A binder for this site on a bacterial VapC family toxin, part of a type II toxin-antitoxin system, has to cover a small aromatic and aliphatic patch surrounded by charge. Arginines project from the target's helices and aspartates from nearby loops, and burying either without a polar partner generally costs energy.

Target sequence: MRLAADTNVLIRAAVGDDPEQARLAATVLREAELIAVPLPVLCEFVWVLRRAYRMSTDDVALALDRLLSAPIVTYDEQAAEHGLAVLRRGGDFADGVIAYSGRQLGATEFVTFDHQAARLATESGLRARLLDSPSG

Starting design, a 90-residue minibinder: NPVGALKARLVDRYAAILKRDSNELLANGVTNREIEAAFDPISDKFMAILHAAVASDLPDAEKMRRLRGAFETATREANDARLELLRLHS

Backbone model:
């Protein structure tokens, strides 16, 4: 079977707080020939672990590494690496993914109101433009 | 395991509320930094109560009562934080 996993399946496998659902998720992931993890799912996975589960960035990065290292898992490696670089510097994983993926769609820079997002995208080698209010 | 199943369901519902509220606040000019400062302590307290209840020696019914109580408190505090941030940016 060649599957696309949704976020909740991946969360159950990574966190294991519902043992029955964790077992079902692990069985599906073991029996699949290919598991596709689309970028929206990767971004949501990181967001839920960070913001709802309050996992540290190191623990989230480890969970990502375990997920993405499985031989049957396929994902956009370049986008994930940019997201991870931003995450490790204390930023939002999704901003790194957006900045990289936008460039692949033909964008020349990432535009944001968020000072940290602009700085971290630039530090990861992407062009960023901060939209800032003169008074703020 | 009914306690683990309840915990997972309540965290899923809480995550959905956080995501919805964060998107609304961003749309109203609240920064990610402000959102995190307001909600992260609420989320930390919520998860701490859940972890303590699950790890305890209490009967399952009492564990589940504590999980539901923690969720009710967290959602109330999150709603209060959301309204205050909207007020400050109005």
């Amino acid at each position: 079977m060649r599957l696309a996993a949704d976020t909740n399946v991946l969360i159950r496998a990574a966190v294991g707080d519902d043992p029955e659902q964790a077992r079902l998720a692990a069985t599906v992931l073991r029996e699949a020939e290919l598991i596709a993890v689309p970028l929206p799912v990767l971004c949501e996975f990181v967001w839920v672990l960070r913001r709802a589960y309050r996992m540290s960035t190191d623990d989230v990065a480890l969970a990502l590494d375990r997920l993405l290292s499985a031989p049957i898992v396929t994902y956009d490696e370049q986008a994930a690496e940019h997201g991870l670089a931003v995450l490790r510097r204390g930023g939002d994983f999704a901003d790194g993914v957006i900045a990289y993926s936008g460039r692949q769609l033909g964008a020349t820079e990432f535009v944001t109101f968020d000072h940290q997002a602009a700085r971290l995208a630039t530090e990861s080698g992407l062009r960023a433009r901060l939209l800032d209010s003169p008074s703020g | 395991n009914p306690v683990g199943a309840l915990k997972a369901r309540l965290v899923d519902r809480y995550a959905a509320i956080l995501k919805r509220d964060s998107n609304e606040l961003l749309a109203n000019g609240v920064t990610n930094r402000e959102i995190e400062a307001a909600f992260d302590p609420i989320s930390d307290k919520f998860m701490a109560i859940l972890h303590a209840a699950v790890a305890s020696d209490l009967p399952d019914a009492e564990k589940m009562r504590r999980l539901r109580g923690a969720f009710e408190t967290a959602t109330r505090e999150a709603n209060d934080a959301r309204l205050e941030l909207l007020r400050l940016h109005s």

At the start, binder helix 1 laid V11, A15, L18 and K19 across target W47, V48, A52 and Y53, while binder D12 paired with target R12. On helix 2, binder D40 and D44 met target arginines, and binder M47 rested on the hydrophobic patch. All structures and effects on binding described here were computed, not measured in an experiment.

Each round edited the best design so far, called the incumbent. Residues belong to the binder unless marked as the target's.

## Round 1: N1I+F39E+D44Y

N1, at the chain's tip, grazed target P19. On helix 2, F39 grazed target R51, and D44 formed a salt bridge with target R54. The variant scored far below the starting design. It could not be placed reliably on the target, so no new contacts were available to explain the loss or divide it among the edits.

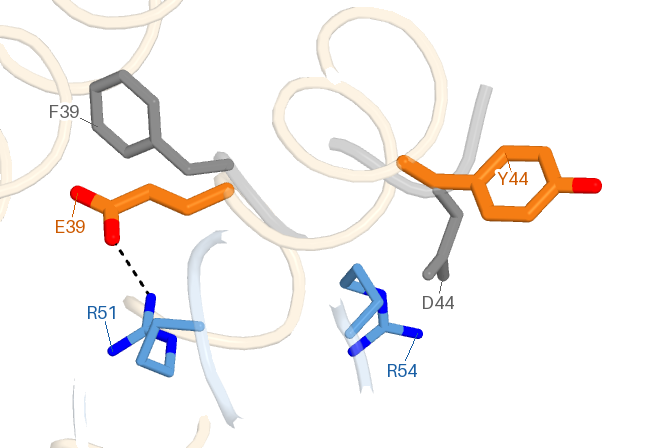
D44Y and F39E beside target R51 and R54, with old side chains gray, new ones orange and target residues blue. These views use one predicted model apiece and draw its polar contacts as dashes; the discussion ignores those that don't recur across predictions.

## Round 2: A15I+E36D

A15 on helix 1 sat against target V48, and E36 on helix 2 only just reached target R51. Predicted affinity was lower. Yet I15 added target A52, D36 formed a salt bridge with target R51, and K19 reached target E44. These gains did not explain the decline, though a branched isoleucine may have fitted poorly where a methyl group had been.

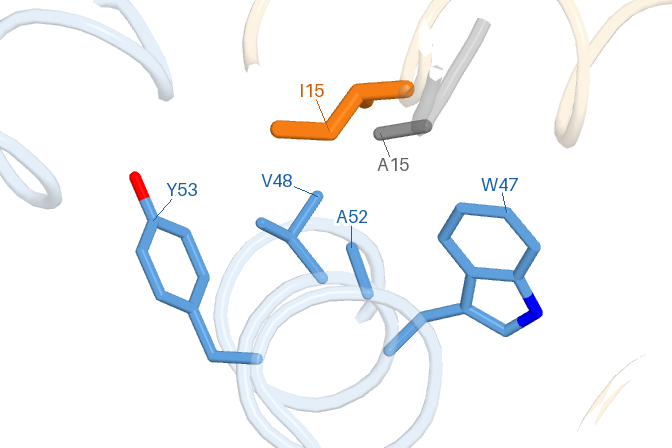
A15I among target W47, V48, A52 and Y53.

## Round 3: V11T+N32K

V11 lay against target Y53, while N32 on helix 2 hydrogen-bonded to target D114. The pair scored above the starting design and became the incumbent. T11 kept the tyrosine contact, K32 formed salt bridges with target D92 and D95, and E36 now paired with target R51. A long, positive side chain entering an acidic cluster was the likeliest benefit, although the edits were not tested separately.

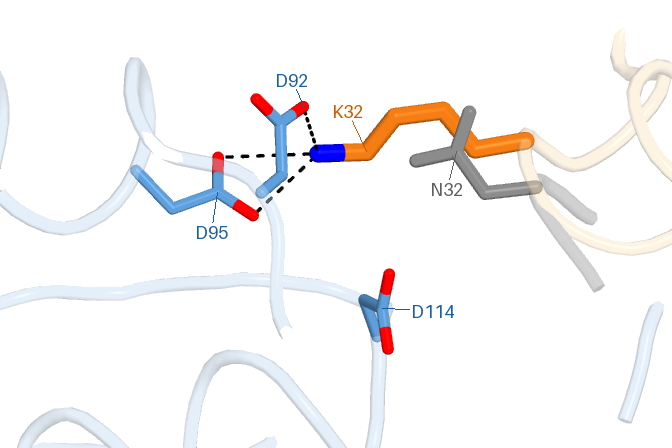
N32K with target D92, D95 and D114.

## Round 4: G4P+T11V

G4, early in helix 1, brushed target D17 and D18, and T11 contacted target Y53. Predicted affinity was higher, and both edits were carried forward. P4 settled against target P19 and the restored V11 stayed on target Y53, although K7 lost a salt bridge to target D17. Proline may have supplied a nonpolar contact while stiffening the start of the helix, and valine may have suited the aromatic ring better than threonine.

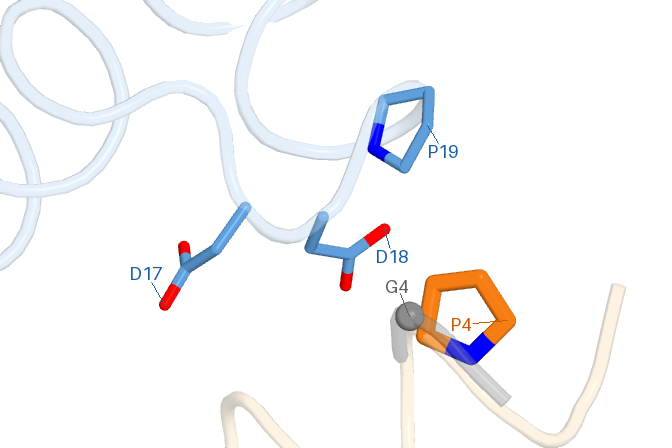
G4P near target D17, D18 and P19.

## Round 5: V11F+L18F+S22V

All three positions lay along helix 1. V11 rested on target Y53, L18 lightly touched target W47 and R51, and S22 skimmed target W47. The result fell far below the incumbent, with no dependable binding geometry. Two added phenyl rings may have crowded a surface that already carried large aromatic side chains.

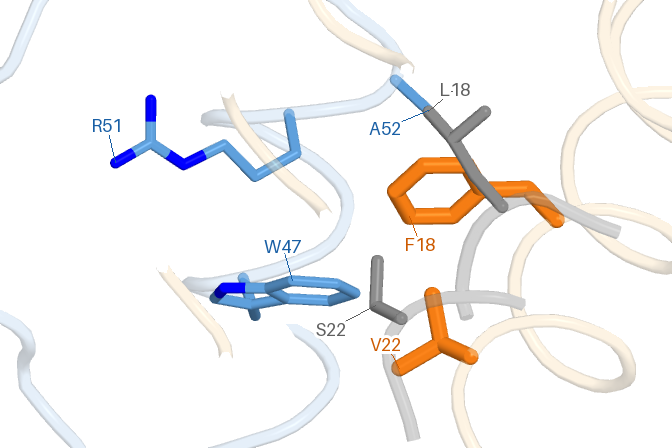
L18F and S22V with target W47, R51 and A52.

## Round 6: A8L+D12I+K19R

On helix 1, A8 had marginal contact with target R12, D17 and D18, D12 paired with target R12, and K19 lay along target W47. This combination scored below the incumbent.

The binder shifted, bringing L8 and I12 onto target N8 and I11, while R19 kept target W47 and paired with target D92. K7 regained its bridge to target D17, but the bridge to target R12 was gone, P4 moved from target P19 to D18, and K32 lost its bridges to target D92 and D95. The new contacts apparently did not repay those given up.

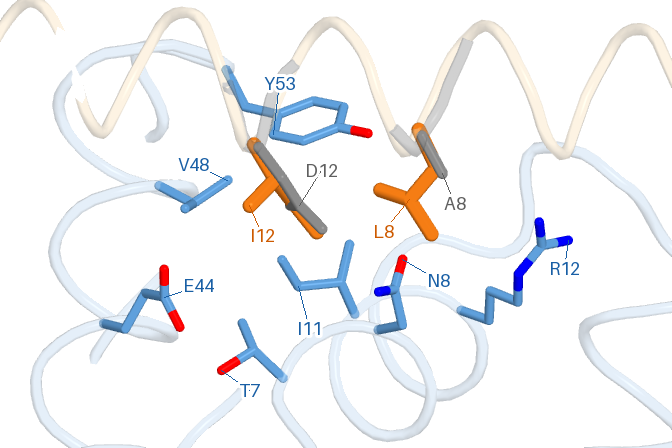
A8L and D12I, with the old binder laid onto the new pose, among target N8, I11, R12 and neighbors.

## Round 7: A8V+K19W+S43Y

A8 sat at the fringe of target R12, D17 and D18, K19 contacted target W47, and S43 on helix 2 leaned on target R54. Predicted affinity was much lower, and no trustworthy complex emerged. Every edit added bulk at the interface, making crowding plausible, though none could be singled out.

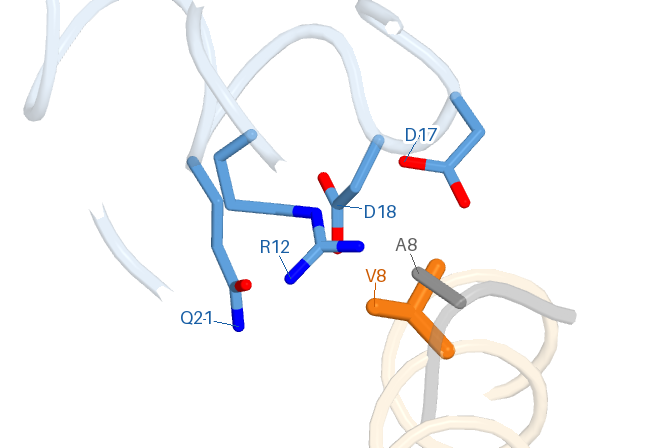
A8V near target R12, D17, D18 and Q21.

## Round 8: D12A+K32T

Both original residues made salt bridges: D12 with target R12, and K32 with target D92, D95 and D114. The variant scored below the incumbent. A12 and T32 kept only glancing contact with target R12 and D114, respectively. Losing charge pairing at two sites probably outweighed a new hydrogen bond from S43 to the backbone of target R51.

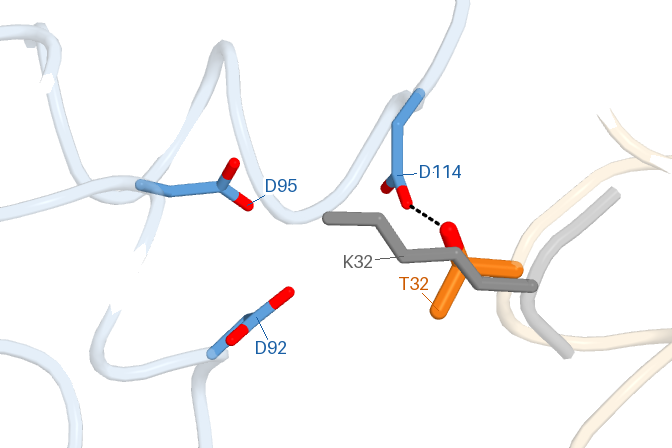
K32T beside target D92, D95 and D114.

## Round 9: P4K+A5R+D40Q

P4 rested against target P19, A5 grazed target D18, and D40 on helix 2 bridged target R51 and R54. Predicted affinity came out far lower. K4 and R5 hardly engaged the acidic target loop, and Q40 lay against target R54 without either salt bridge. Neutralizing the partner of two arginines was a likely cost, perhaps compounded by losing the proline contact.

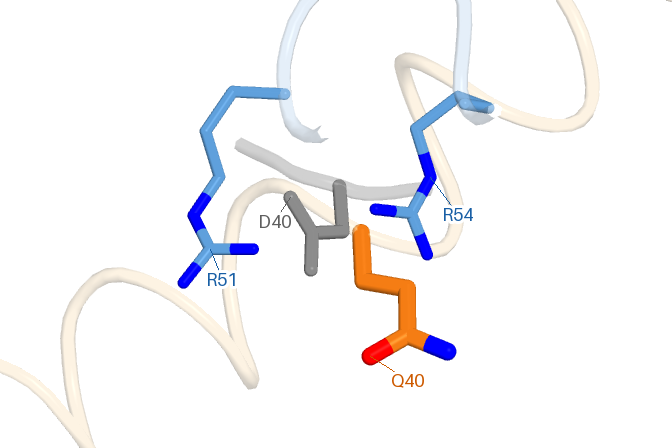
D40Q with target R51 and R54.

## Round 10: A15Q+E36G

In the incumbent, A15 lightly touched target W47, V48 and A52, while E36 lay along target R51 and paired with its charge. The edited design scored far below it. Q15 pressed on target V48, G36 had no lasting contact, and S43 gained a hydrogen bond to the backbone of target R51. A polar amide on the hydrophobic patch, lost arginine contact and glycine's weak helix preference could each have contributed.

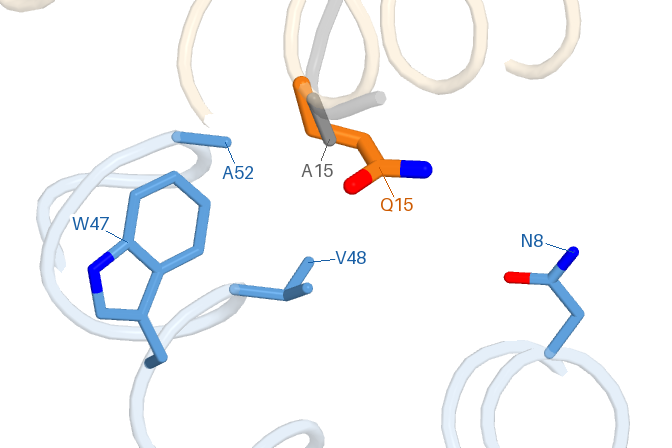
A15Q among target N8, W47, V48 and A52.

## Round 11: V11I+K19M+D44N

V11 and K19 contacted target Y53 and W47, respectively, and D44 paired with target R54. Predicted affinity was essentially unchanged, so the incumbent stayed. I11 kept the tyrosine, M19 lay against target E44 and W47, and N44 hydrogen-bonded to target R54. Each replacement preserved a related contact, suggesting that charge was dispensable at positions 19 and 44, unless gains and losses cancelled.

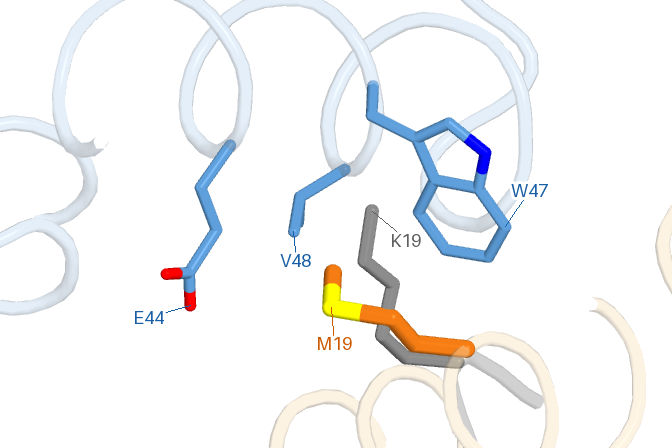
K19M beside target E44, W47 and V48.

## Round 12: K7H+R9S+F46M

K7 on helix 1 only brushed target D17. Neither R9 on that helix nor F46 on helix 2 had a persistent target contact. The variant scored above the incumbent and replaced it. H7 both rested against target D17 and hydrogen-bonded to it, while S9 and M46 stayed off the interface. The compact imidazole may have met the aspartate more steadily than a flexible lysine, although indirect effects of the other edits remained possible.

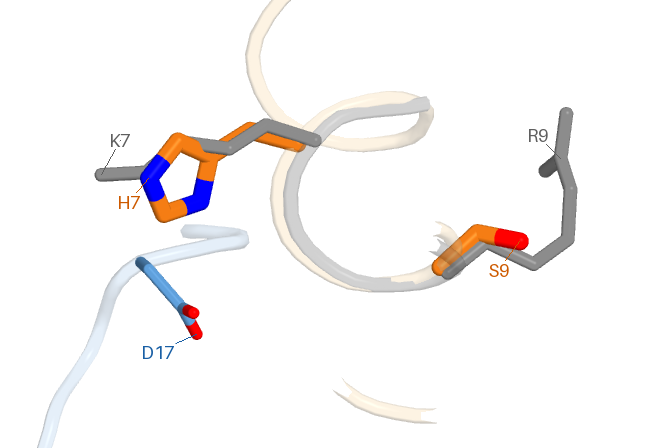
K7H and R9S, shown with target D17.

## Round 13: A5L+D44K

A5 was marginally in touch with target D18, and D44 held its salt bridge to target R54. Much lower predicted affinity followed. L5 merely skimmed target D18 and Q21, and K44 scarcely reached target R54. Since neutral asparagine had been tolerated at position 44, repulsion between lysine and arginine seemed a better explanation than loss of the bridge alone.

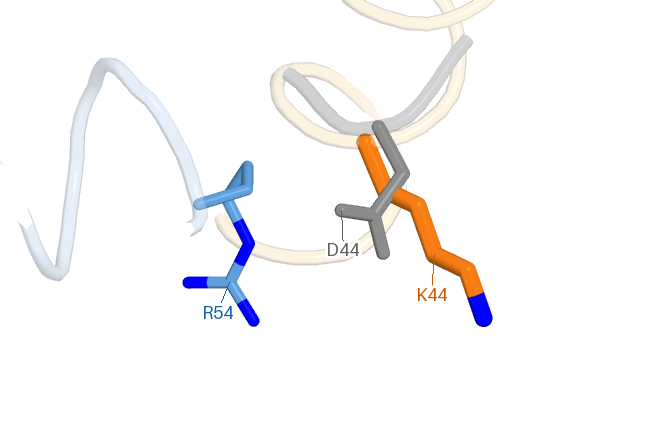
D44K beside target R54.

## Round 14: K32H+M47L

K32 engaged target D92, D95 and D114, while M47, farther along helix 2, rested on target Y53. Together the edits scored below the incumbent. H32 only grazed target D92 and D114, whereas L47 kept target Y53 and added target R54. The hydrogen bond from H7 to target D17 and the bridge from E36 to target R51 also disappeared. Histidine, shorter and mostly neutral, was probably a poor substitute for lysine among the aspartates.

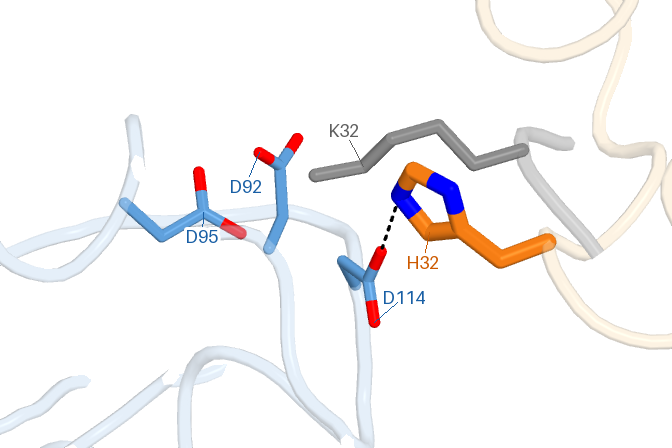
K32H with target D92, D95 and D114.

## Round 15: R33Q+E36L

On helix 2, R33 had no regular target partner, and E36 made both packing and ionic contact with target R51. The variant scored about level with the incumbent and was not kept. Q33 remained unengaged, and L36 still lay along target R51. Set beside the glycine variant, this suggested that side-chain packing or helix stability mattered more than charge at position 36.

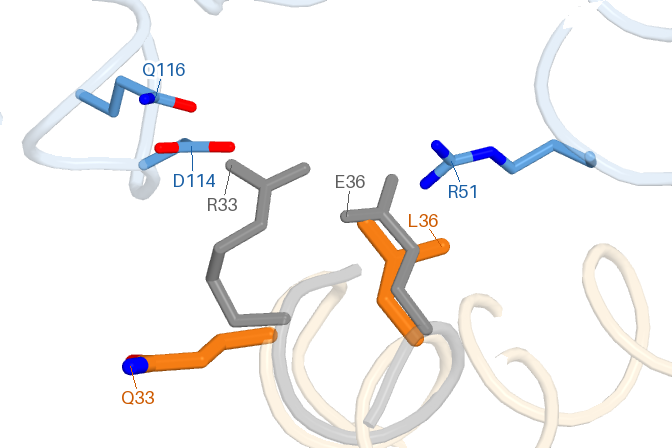
E36L and R33Q with target R51, D114 and Q116.

## Round 16: D44S+A78L

D44 was paired with target R54, while A78 on helix 3 lay outside the interface. Predicted affinity hardly moved, leaving the incumbent in place. S44 hydrogen-bonded to target R54, and L78 found no partner. L18 gained contact with target R51 and A52 as A15 lost its packing against target V48. Again, a small neutral hydrogen-bonding residue appeared sufficient at position 44.

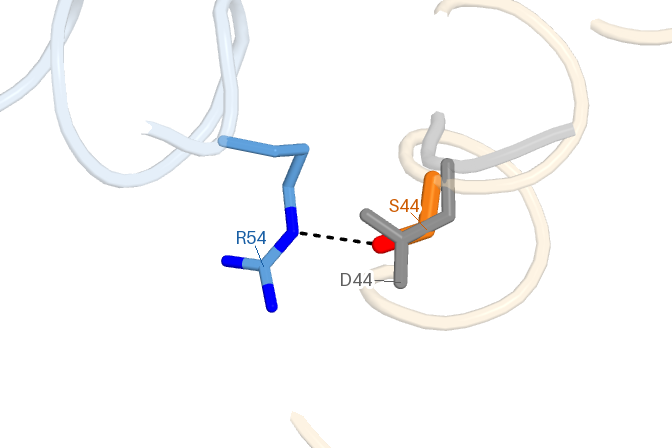
D44S beside target R54.

## Round 17: A15L+K32E+D44P

A15 sat on target V48, K32 bridged the three target aspartates, and D44 paired with target R54. The design scored far below the incumbent, and its placement on the target was uncertain. Chemistry offered three possible causes: extra bulk at a close approach, a carboxylate facing an acidic cluster, and a proline disrupting the interior of helix 2.

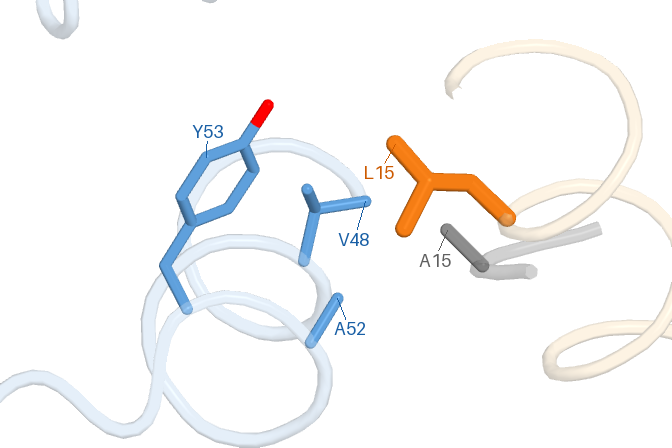
A15L with target V48, A52 and Y53.

## Round 18: A15S+R33E+D40Q

A15 contacted target V48, R33 had no stable contact, and D40 paired with target R51 and R54. Predicted affinity was far lower. S15 stayed on target V48 and E33 remained free, while Q40 touched and hydrogen-bonded to target R54. H7 lost its hydrogen bond to target D17, and M47 its packing on target Y53. Both variants containing D40Q fell sharply, pointing to a need for negative charge there, though neither isolated the edit.

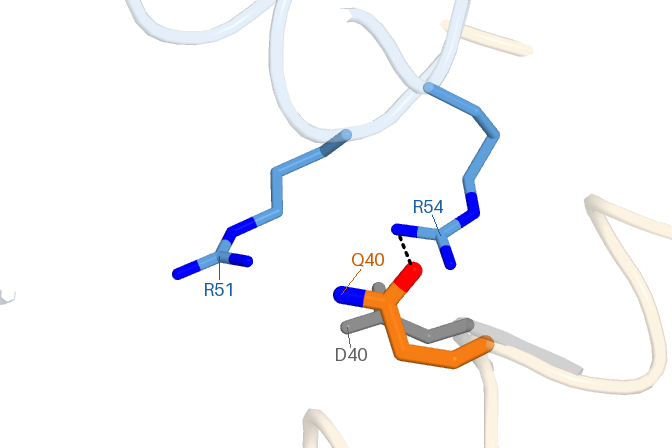
D40Q beside target R51 and R54.

## The resulting design

The best design came from round 12 and differed from the start by G4P+K7H+R9S+N32K+F46M. It scored far above the starting design, with a confidently predicted interface.

Final sequence: NPVPALHASLVDRYAAILKRDSNELLANGVTKREIEAAFDPISDKMMAILHAAVASDLPDAEKMRRLRGAFETATREANDARLELLRLHS

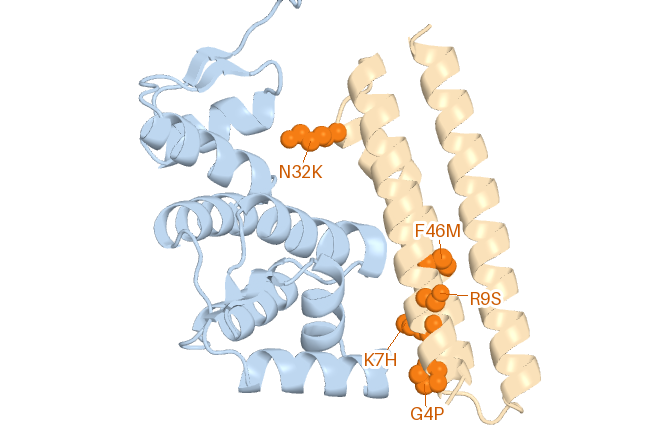
The whole final complex, with the target pale blue, the binder pale orange and side chains that differ from the start as orange spheres.

## What the predictions favored

Because edits always came in groups, preferences at single positions are inferences. Along helix 1, the predictions favored moderate nonpolar surfaces over the central patch: valine or isoleucine at 11 against target Y53, alanine at 15 against target V48, and L18 with lysine or methionine at 19 against target W47. M47 on helix 2 completed that cover. At the edge, they favored proline at 4 for target P19, histidine at 7 for target D17 and aspartate at 12 for target R12.

On helix 2, they favored complementary charge where one side chain could reach several partners: lysine at 32 for target D92, D95 and D114, and aspartate at 40 for target R51 and R54. Positions facing a single arginine were more forgiving, with glutamate or leucine accepted at 36, and aspartate, asparagine or serine at 44.

The changes to avoid, judged by lower predicted affinity, were replacing the small alanine at 15, removing the charge at 12, 32 or 40, placing lysine opposite target R54, adding large aromatic side chains to the contact face, and putting glycine or proline within helix 2.